The starting design is a 76-residue helical minibinder, and its target is a DUF6265 domain-containing protein from Flavobacteriaceae, possibly a single domain of it.

Target sequence: MNRLFFLLIIISLSSCSKKQETQFDWLLGSWERTNDSQGSKTYEYWTKKSNTEYIGFGCTLKGKDTVFKEKMHLIKEKEQWVFKVIGVNEAPTFFPISSLTETSFTCKNPENEFPKQLNYSFDGKNLKATISDDNTKIPFIFKRK

Starting binder sequence: DETEEIIEALERLLRKIESGALTNVGLLEFYLERFEPYFSDVIGTGAHRPTRDPKVRKAFRLYRRLYRYVQEKEEQ

Co-folded model of the target and the binder:
């Protein structure tokens, strides 16, 4: 019986489990938007609450005034990740994740007026968030703070 | 008010399309890109768009309507 083969299987299982526990770790940190309009500053902050929950906070400032705020949860429920947004609509808005890679995800809610889709991706340097419907896209390009 | 100016500009574009005075879809898309910074300021990355400000909601509906026109013409 090959003990080395057994160790490779154990290592493979541990790597798979660890990869799932760090699935969205590329999102973590403090982010400053690079493509704001003049006079505006947009920030996004992500922290890890648990292996099944990440917490995000987004805001836009004009001068000293906060003109926009949202709180986001990336939560795994019943084996599915859901992007949940609070503080924007009157009730929470939910976007089930429809696809993901090691450094990106897409989530959708066709019942929402706008956006119907969010895509987050990390290219090793910048974080890009694109909100969209079938016809209109608004990109947010972030660098680390 | 900046939002009222945006509404007026988008309404002018819509009227030009409806009348046939503007038929170049690439040029229309170029004009629409100019409004993206404004809308990104009033719309976050989440589910929200400006539900509480009816003028911003109107402006954004016009903006999305014009992009729908662009997509429809590119598919033909």

All structures and binding effects described here are computed, not measured.

The binder lies against the target's strands and nearby loops. On its second helix, Glu36 forms a salt bridge with target Arg33, Ser40 hydrogen-bonds to the same arginine, and Asp41 hydrogen-bonds to target Ser37 and Ser40. In the binder loop that follows, Thr45 hydrogen-bonds to target Glu44, Glu70 and Tyr120, while the backbone of Gly46 also bonds to Glu70.

His48, on the binder's third helix, rests against target Phe68. From the fourth helix, Phe60 meets target Phe114 and Ile138, Arg64 pairs with target Glu113 and Asp133, and Tyr63, Tyr67 and Arg68 lie along target Asn135 and Thr136.

Each candidate is made from, and compared with, the reference: the best design so far.

## Candidate 1

With R52N/R68K, predicted binding is essentially unchanged. Binder Arg52 only grazes target Val88, and asparagine finds no lasting partner. Lys68 lies against target Asn135 as the arginine does, keeping a long, positive side chain there. Little is lost or gained, and the starting design remains the reference.

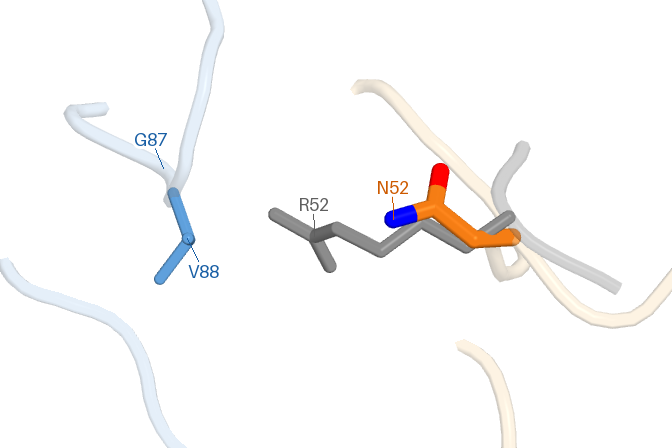
R52N near target Gly87 and Val88, with the old side chain gray, the new one orange and target residues blue. In every panel, a dashed line is a polar contact in that particular model; a bond that most other predictions lack is treated as absent in the text.

## Candidate 2

G44R/F60W/Y63W reduces predicted binding, and the binder cannot be placed with confidence. Binder Gly44 sits just within reach of target Phe68, Glu70, Ile131 and Phe140, where arginine may not fit. The tryptophans also enlarge two rings that already touch the target, so crowding could arise at any of these sites.

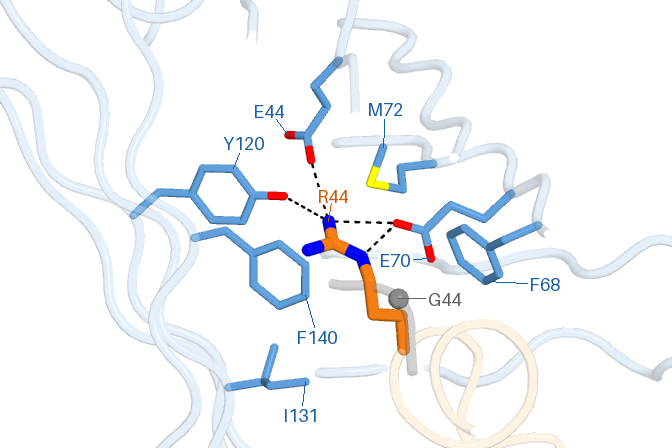
G44R among target Phe68, Glu70, Ile131 and Phe140.

## Candidate 3

Predicted binding is reduced by G46A/R52F, with no reliable pose. Binder Gly46 bonds to target Glu70 through its backbone. Glycine allows loop shapes that even alanine strains, which may matter here, though the new phenylalanine on the third helix could also be responsible.

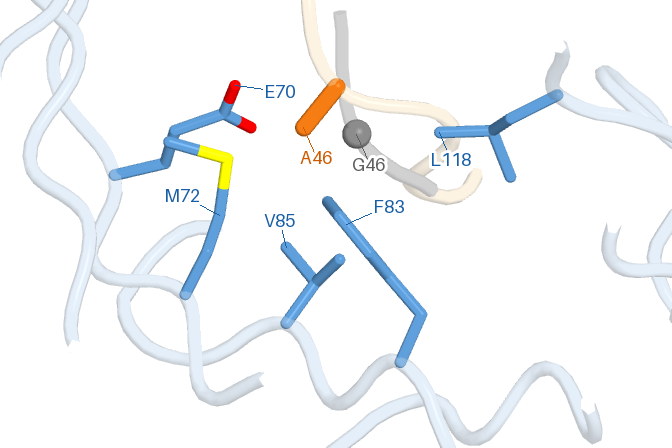
G46A beside target Glu70, Met72 and Val85.

## Candidate 4

For S40G/I43L/Y67E, predicted binding is greatly improved. Binder position 40 gives up its hydrogen bond to target Arg33 and its packing against Phe140. Leu43 and Glu67 touch the target only lightly, the latter replacing a tyrosine that rests on target Asn135.

The gains appear nearby: the backbones of binder Glu36 and Pro37 now hydrogen-bond to target Arg33, and Pro37 settles against target Asp36, although binder Asp41 loses its bond to target Ser40. Removing the serine side chain may let the second helix seat more closely, but the mutations are not tested separately. All three are carried forward in the new reference.

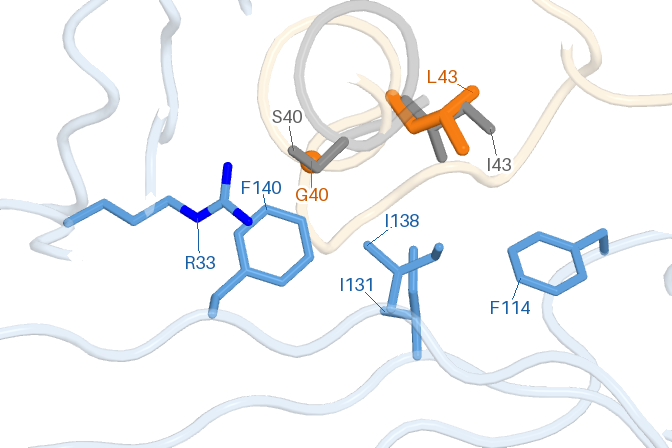
S40G and I43L with target Arg33, Phe114, Ile138 and Phe140.

## Candidate 5

G40Y/D41T leaves predicted binding sharply reduced and the pose uncertain. Tyrosine puts a large ring where binder Gly40 lies near target Arg33, Ile138 and Phe140. In the reference, binder Asp41 forms a salt bridge with target Arg33 and hydrogen bonds with Ser37 and Thr60. Neutral threonine cannot supply that bridge, so both bulk and lost charge are plausible causes.

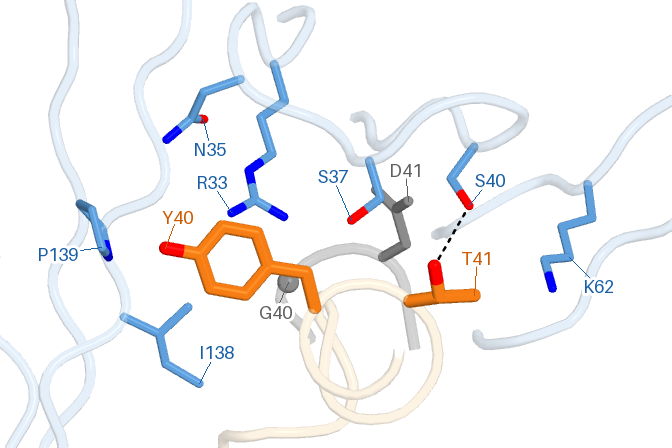
D41T and G40Y near target Arg33, Ser37, Ser40 and Ile138.

## Candidate 6

Predicted binding is much reduced with G40E/E67Q. The binder shifts, and its Glu40 merely brushes target Ile138, forming no salt bridge with Arg33. Binder Glu36 loses its hold on target Arg33 and Pro139, and new contacts with target Glu113 and Phe114 do not compensate. Since position 67 has little contact either way, lack of room at 40 is the likelier explanation.

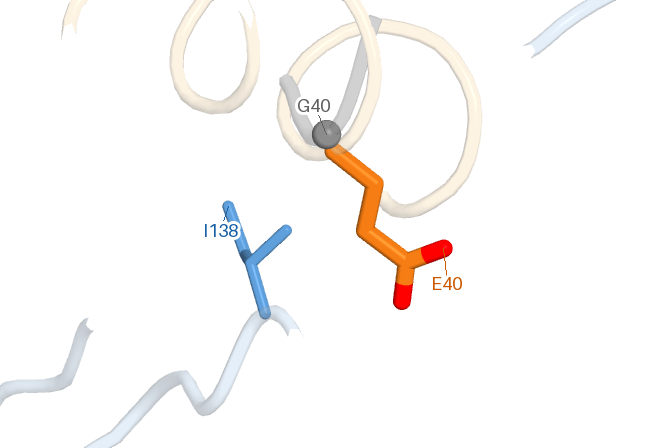
G40E beside target Ile138, with the old binder laid onto the new pose.

## Candidate 7

D41Y/Y63K greatly reduces predicted binding, and no dependable pose emerges. Tyrosine replaces the compact carboxylate that ties binder position 41 to target Arg33 and Ser37. Lysine also removes the binder ring resting on target Thr136, so the blame cannot be assigned to one site.

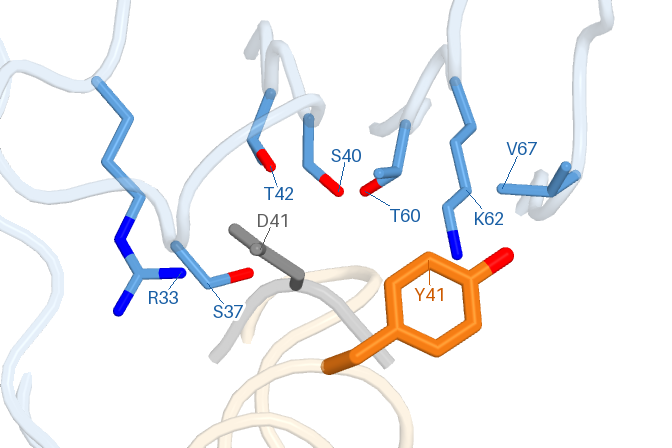
D41Y near target Arg33, Ser37, Ser40 and Thr60.

## Candidate 8

With D41Y/R64I/E67S, predicted binding is again strongly reduced, without a trustworthy pose. Besides losing Asp41, the binder loses the positive charge of Arg64, which pairs with target Glu113 and Asp133. Removing salt bridges from two separate helices probably matters more than shortening the lightly engaged Glu67.

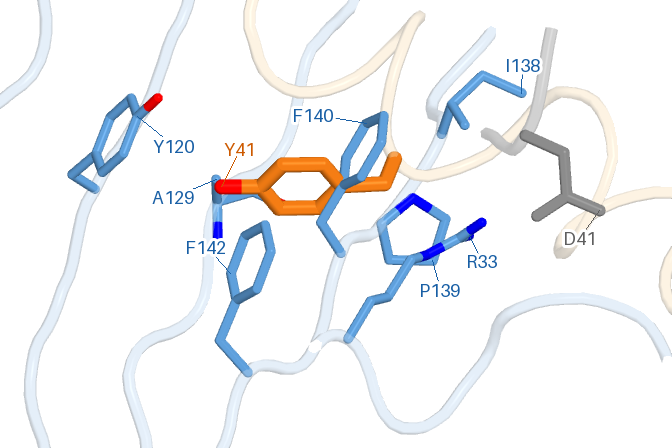
D41Y with target Arg33, Ile138 and Phe140, the variant laid onto the earlier design's pose.

## Candidate 9

N24D/P37Q/T45A brings a large reduction in predicted binding and leaves the binder's placement unresolved. Binder Asn24 has no lasting target contact, but Pro37 fits against target Asp36 and Ser37. Binder Thr45 hydrogen-bonds to target Glu44 and Tyr120 while touching Ala129, Phe140 and Phe142. Alanine lacks its hydroxyl and offers less packing surface, a likely contributor to the loss.

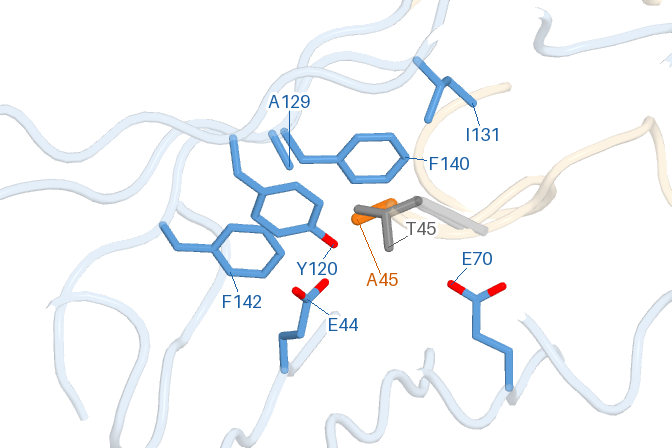
T45A among target Glu44, Tyr120, Phe140 and Phe142.

## Candidate 10

Predicted binding is improved by H48Q/T51K, both on the binder's third helix. Gln48 trades the histidine's hydrogen bond to target Glu90 for packing against Val85 and Gly87. Where Thr51 has no steady partner, the longer lysine lies along target Glu90 and hydrogen-bonds to Thr93.

Elsewhere, binder Arg49 gains a bond to the backbone of target Val67, and binder Arg61 a salt bridge with target Glu113. Long polar side chains seem to suit this part of the surface, though neither mutation can take sole credit. This candidate becomes the reference.

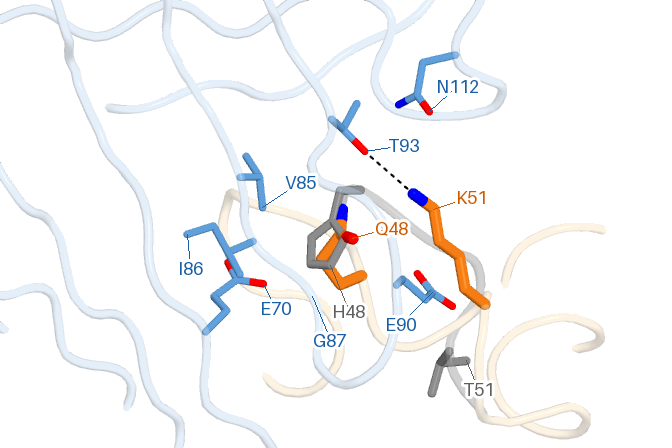
H48Q and T51K with target Val85, Gly87, Glu90 and Thr93.

## Candidate 11

T45P/R52T/R64K markedly reduces predicted binding. Binder Pro45 still touches target Phe140 but, having no hydroxyl, loses the hydrogen bonds to Glu44 and Tyr120. Lys64 keeps the salt bridge to target Asp133 but not to Glu113. Thr52 gains packing against target Glu90, evidently too little to offset the losses.

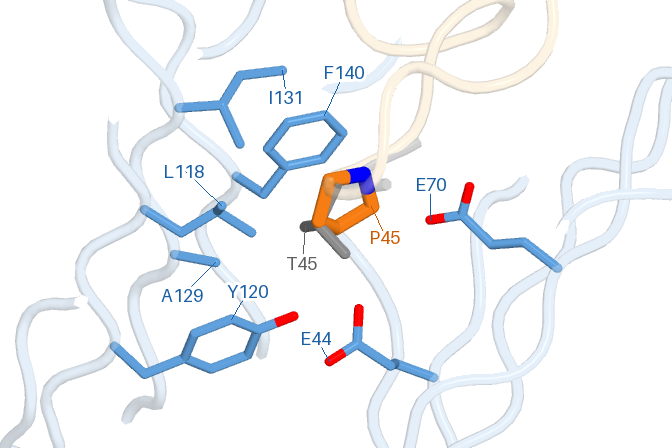
T45P with target Glu44, Tyr120 and Phe140.

## Candidate 12

Under P37Q/T45P, predicted binding is severely reduced and no pose is convincing. Glutamine replaces the rigid binder ring lying against target Asp36 and Ser37, while proline removes the threonine hydroxyl and constrains the binder's loop. Either could unseat the binder.

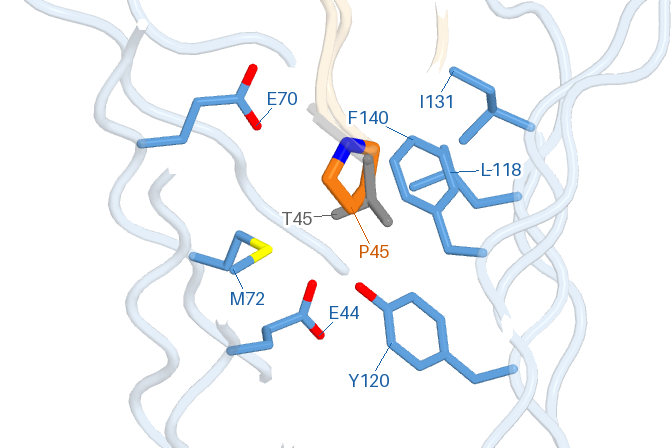
T45P near target Glu44, Glu70 and Tyr120.

## Candidate 13

P37Q/T45P/Q71I also leaves predicted binding far reduced, with the pose undetermined. Binder Gln71 hydrogen-bonds to target Asn135, which an isoleucine side chain cannot do. The other two mutations already fare badly together, so this says little about position 71 itself.

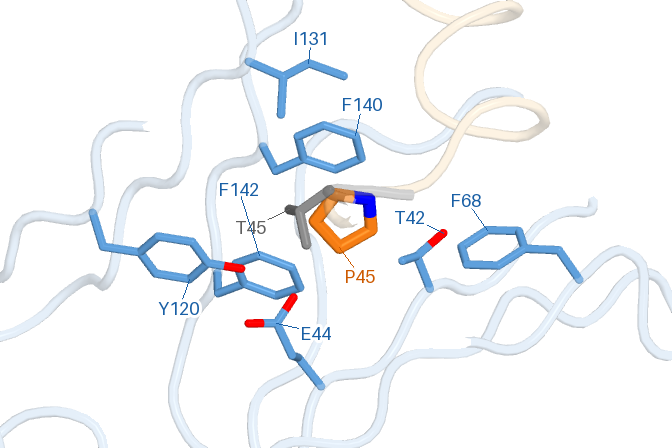
T45P near target Glu44, Tyr120, Phe140 and Phe142.

## Candidate 14

Predicted binding is heavily reduced for T45P/R64K, which has no settled pose. The pair fares poorly without R52T, so that mutation is not needed to explain candidate 11. Lysine preserves the binder's charge at 64, but may span target Glu113 and Asp133 less well than arginine's broad tip.

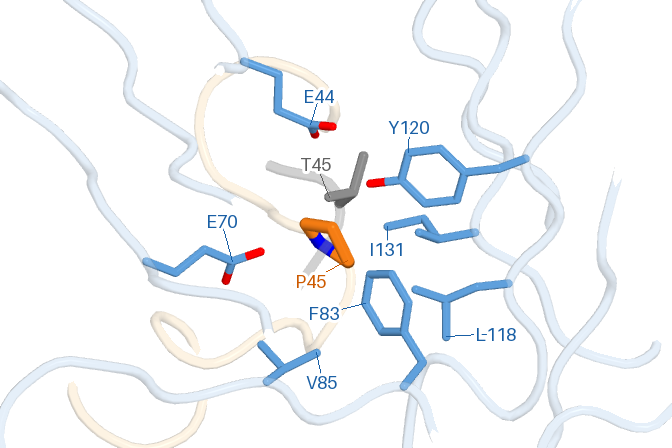
T45P with target Glu44, Leu118 and Tyr120.

## Candidate 15

G26A/E36I/T45P reduces predicted binding substantially. Binder position 26 makes no lasting target contact as either residue. Ile36 keeps the packing against target Pro139 but loses the backbone bond to Arg33, and Pro45 again lacks the bonds to target Glu44 and Tyr120. Nonpolar contact alone seems insufficient at these sites.

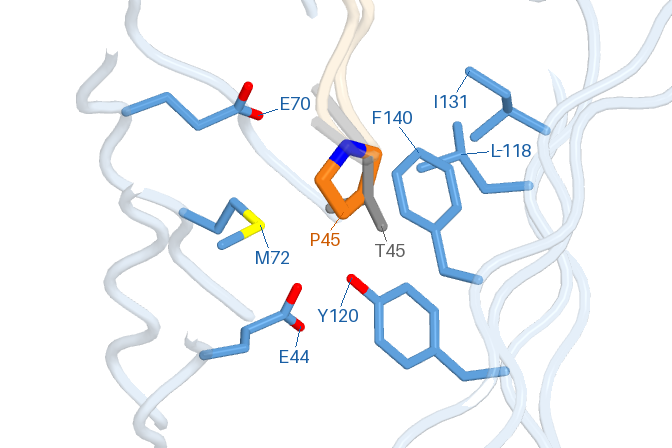
T45P beside target Glu44, Tyr120 and Phe140.

## Candidate 16

With E36D/Q71L, predicted binding is greatly reduced. Binder Asp36 still touches target Pro139, and Leu71 still touches target Asn135, but each position loses a hydrogen bond. Leucine simply lacks glutamine's amide. The bond from position 36 to target Arg33 involves the backbone, so its loss suggests that the shorter acid subtly changes how the helix sits.

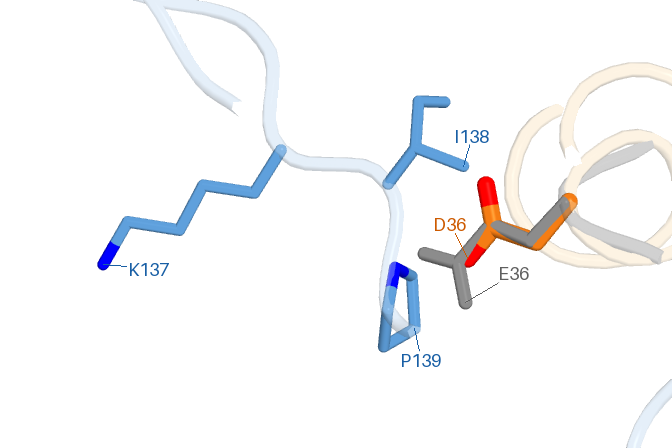
E36D near target Lys137, Ile138 and Pro139.

## Candidate 17

A large reduction in predicted binding follows T45P/Q71I/K73L. Binder Pro45 and Ile71 keep some packing but lose their hydrogen bonds to target Glu44, Tyr120 and Asn135, while position 73 stays out of steady contact. The salt bridge from binder Arg61 to target Glu113 also disappears, and new hydrogen bonds elsewhere do not make up the difference.

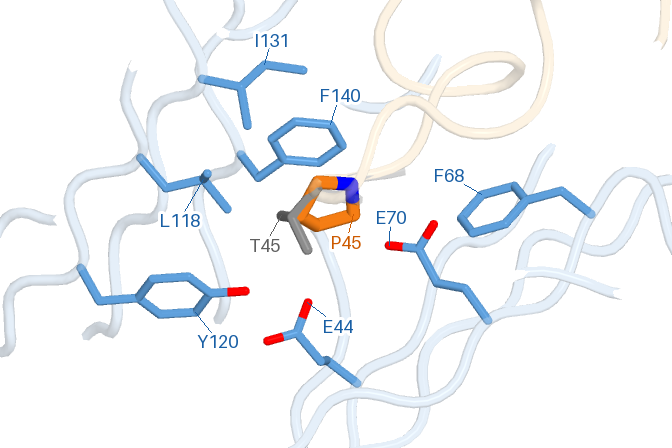
T45P among target Glu44, Phe68, Tyr120 and Phe140.

## Candidate 18

For A21E/T45P, predicted binding is strongly reduced. Binder position 21 has no steady target contact before or after, making this the clearest evidence against proline at 45. Pro45 now touches target Met72 instead of Glu44, Tyr120 and Phe140. Binder Phe60, Tyr63 and Arg64 also lose contacts, suggesting that the loop helps position the fourth helix.

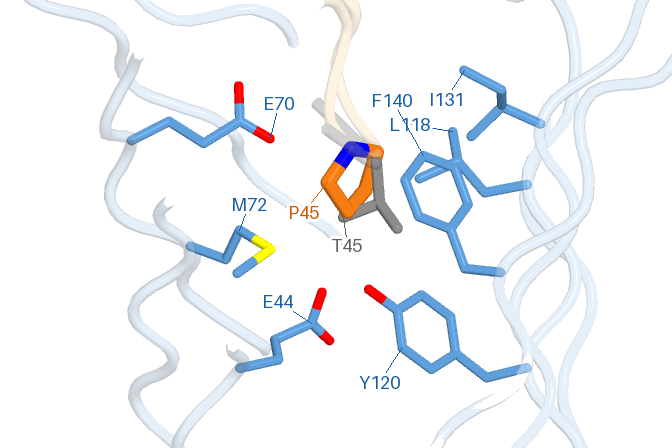
T45P with target Glu44, Met72, Tyr120 and Phe140.

## Candidate 19

E36D/Q48M/R49L leaves predicted binding much reduced. Binder Asp36 again lacks the backbone bond to target Arg33. Met48 still packs against target Val85, but Leu49 cannot reproduce the arginine's hydrogen bond to the backbone of target Val67. The lost polar contacts are plausible causes, though their shares cannot be separated.

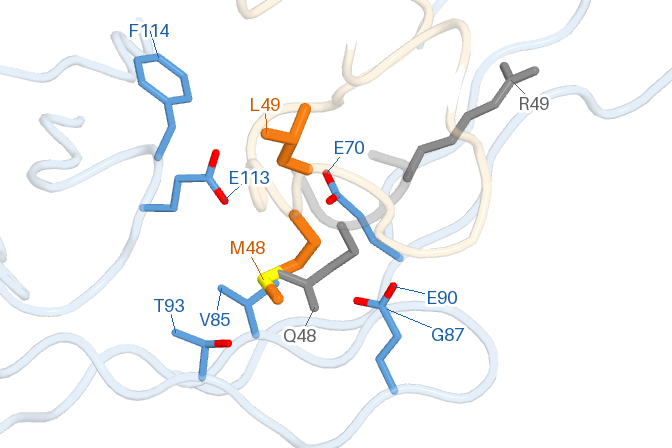
Q48M and R49L near target Val85, Thr93, Glu113 and Phe114.

## What the predictions favor

The best design is candidate 10, carrying S40G/I43L/H48Q/T51K/Y67E. Its predicted binding is greatly improved over the start, and its modelled interface is confident.

Final binder sequence: DETEEIIEALERLLRKIESGALTNVGLLEFYLERFEPYFGDVLGTGAQRPKRDPKVRKAFRLYRRLERYVQEKEEQ

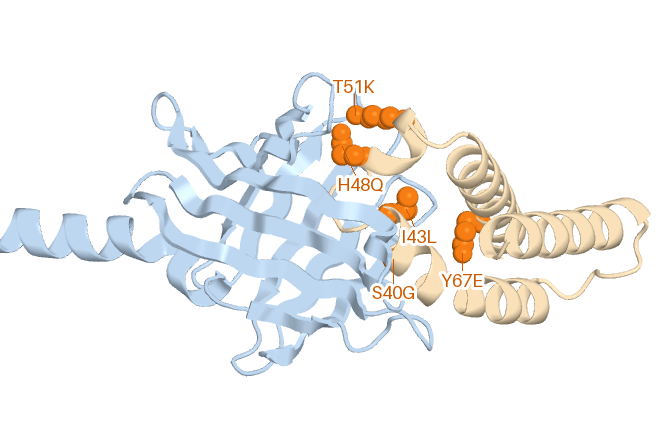
The whole final complex, with the target pale blue, the binder pale orange and side chains that differ from the start as orange spheres.

Most mutations arrive in groups, so preferences at single positions are inferences. Around target Arg33, the predictions favor glycine at binder position 40, Glu36 and Pro37 for a close backbone approach, and a compact acid at 41. In the binder's loop, they favor Thr45, whose hydroxyl can reach target Glu44 and Tyr120 while the rest packs against Phe140, with glycines on either side.

On the binder's third helix, long polar residues at 48, 49 and 51 suit the surface spanning target Val67, Val85, Glu90 and Thr93. On the fourth, the favored arrangement has Phe60 against target Phe114 and Ile138, Tyr63 against Thr136, arginines at 61 and 64 facing the acidic patch of Glu113 and Asp133, and Gln71 bonding to Asn135.

The predictions argue against added bulk at binder positions 40, 41, 44 and 46, proline or alanine at 45, a shorter acid at 36, and nonpolar replacements for side chains that hydrogen-bond to the target.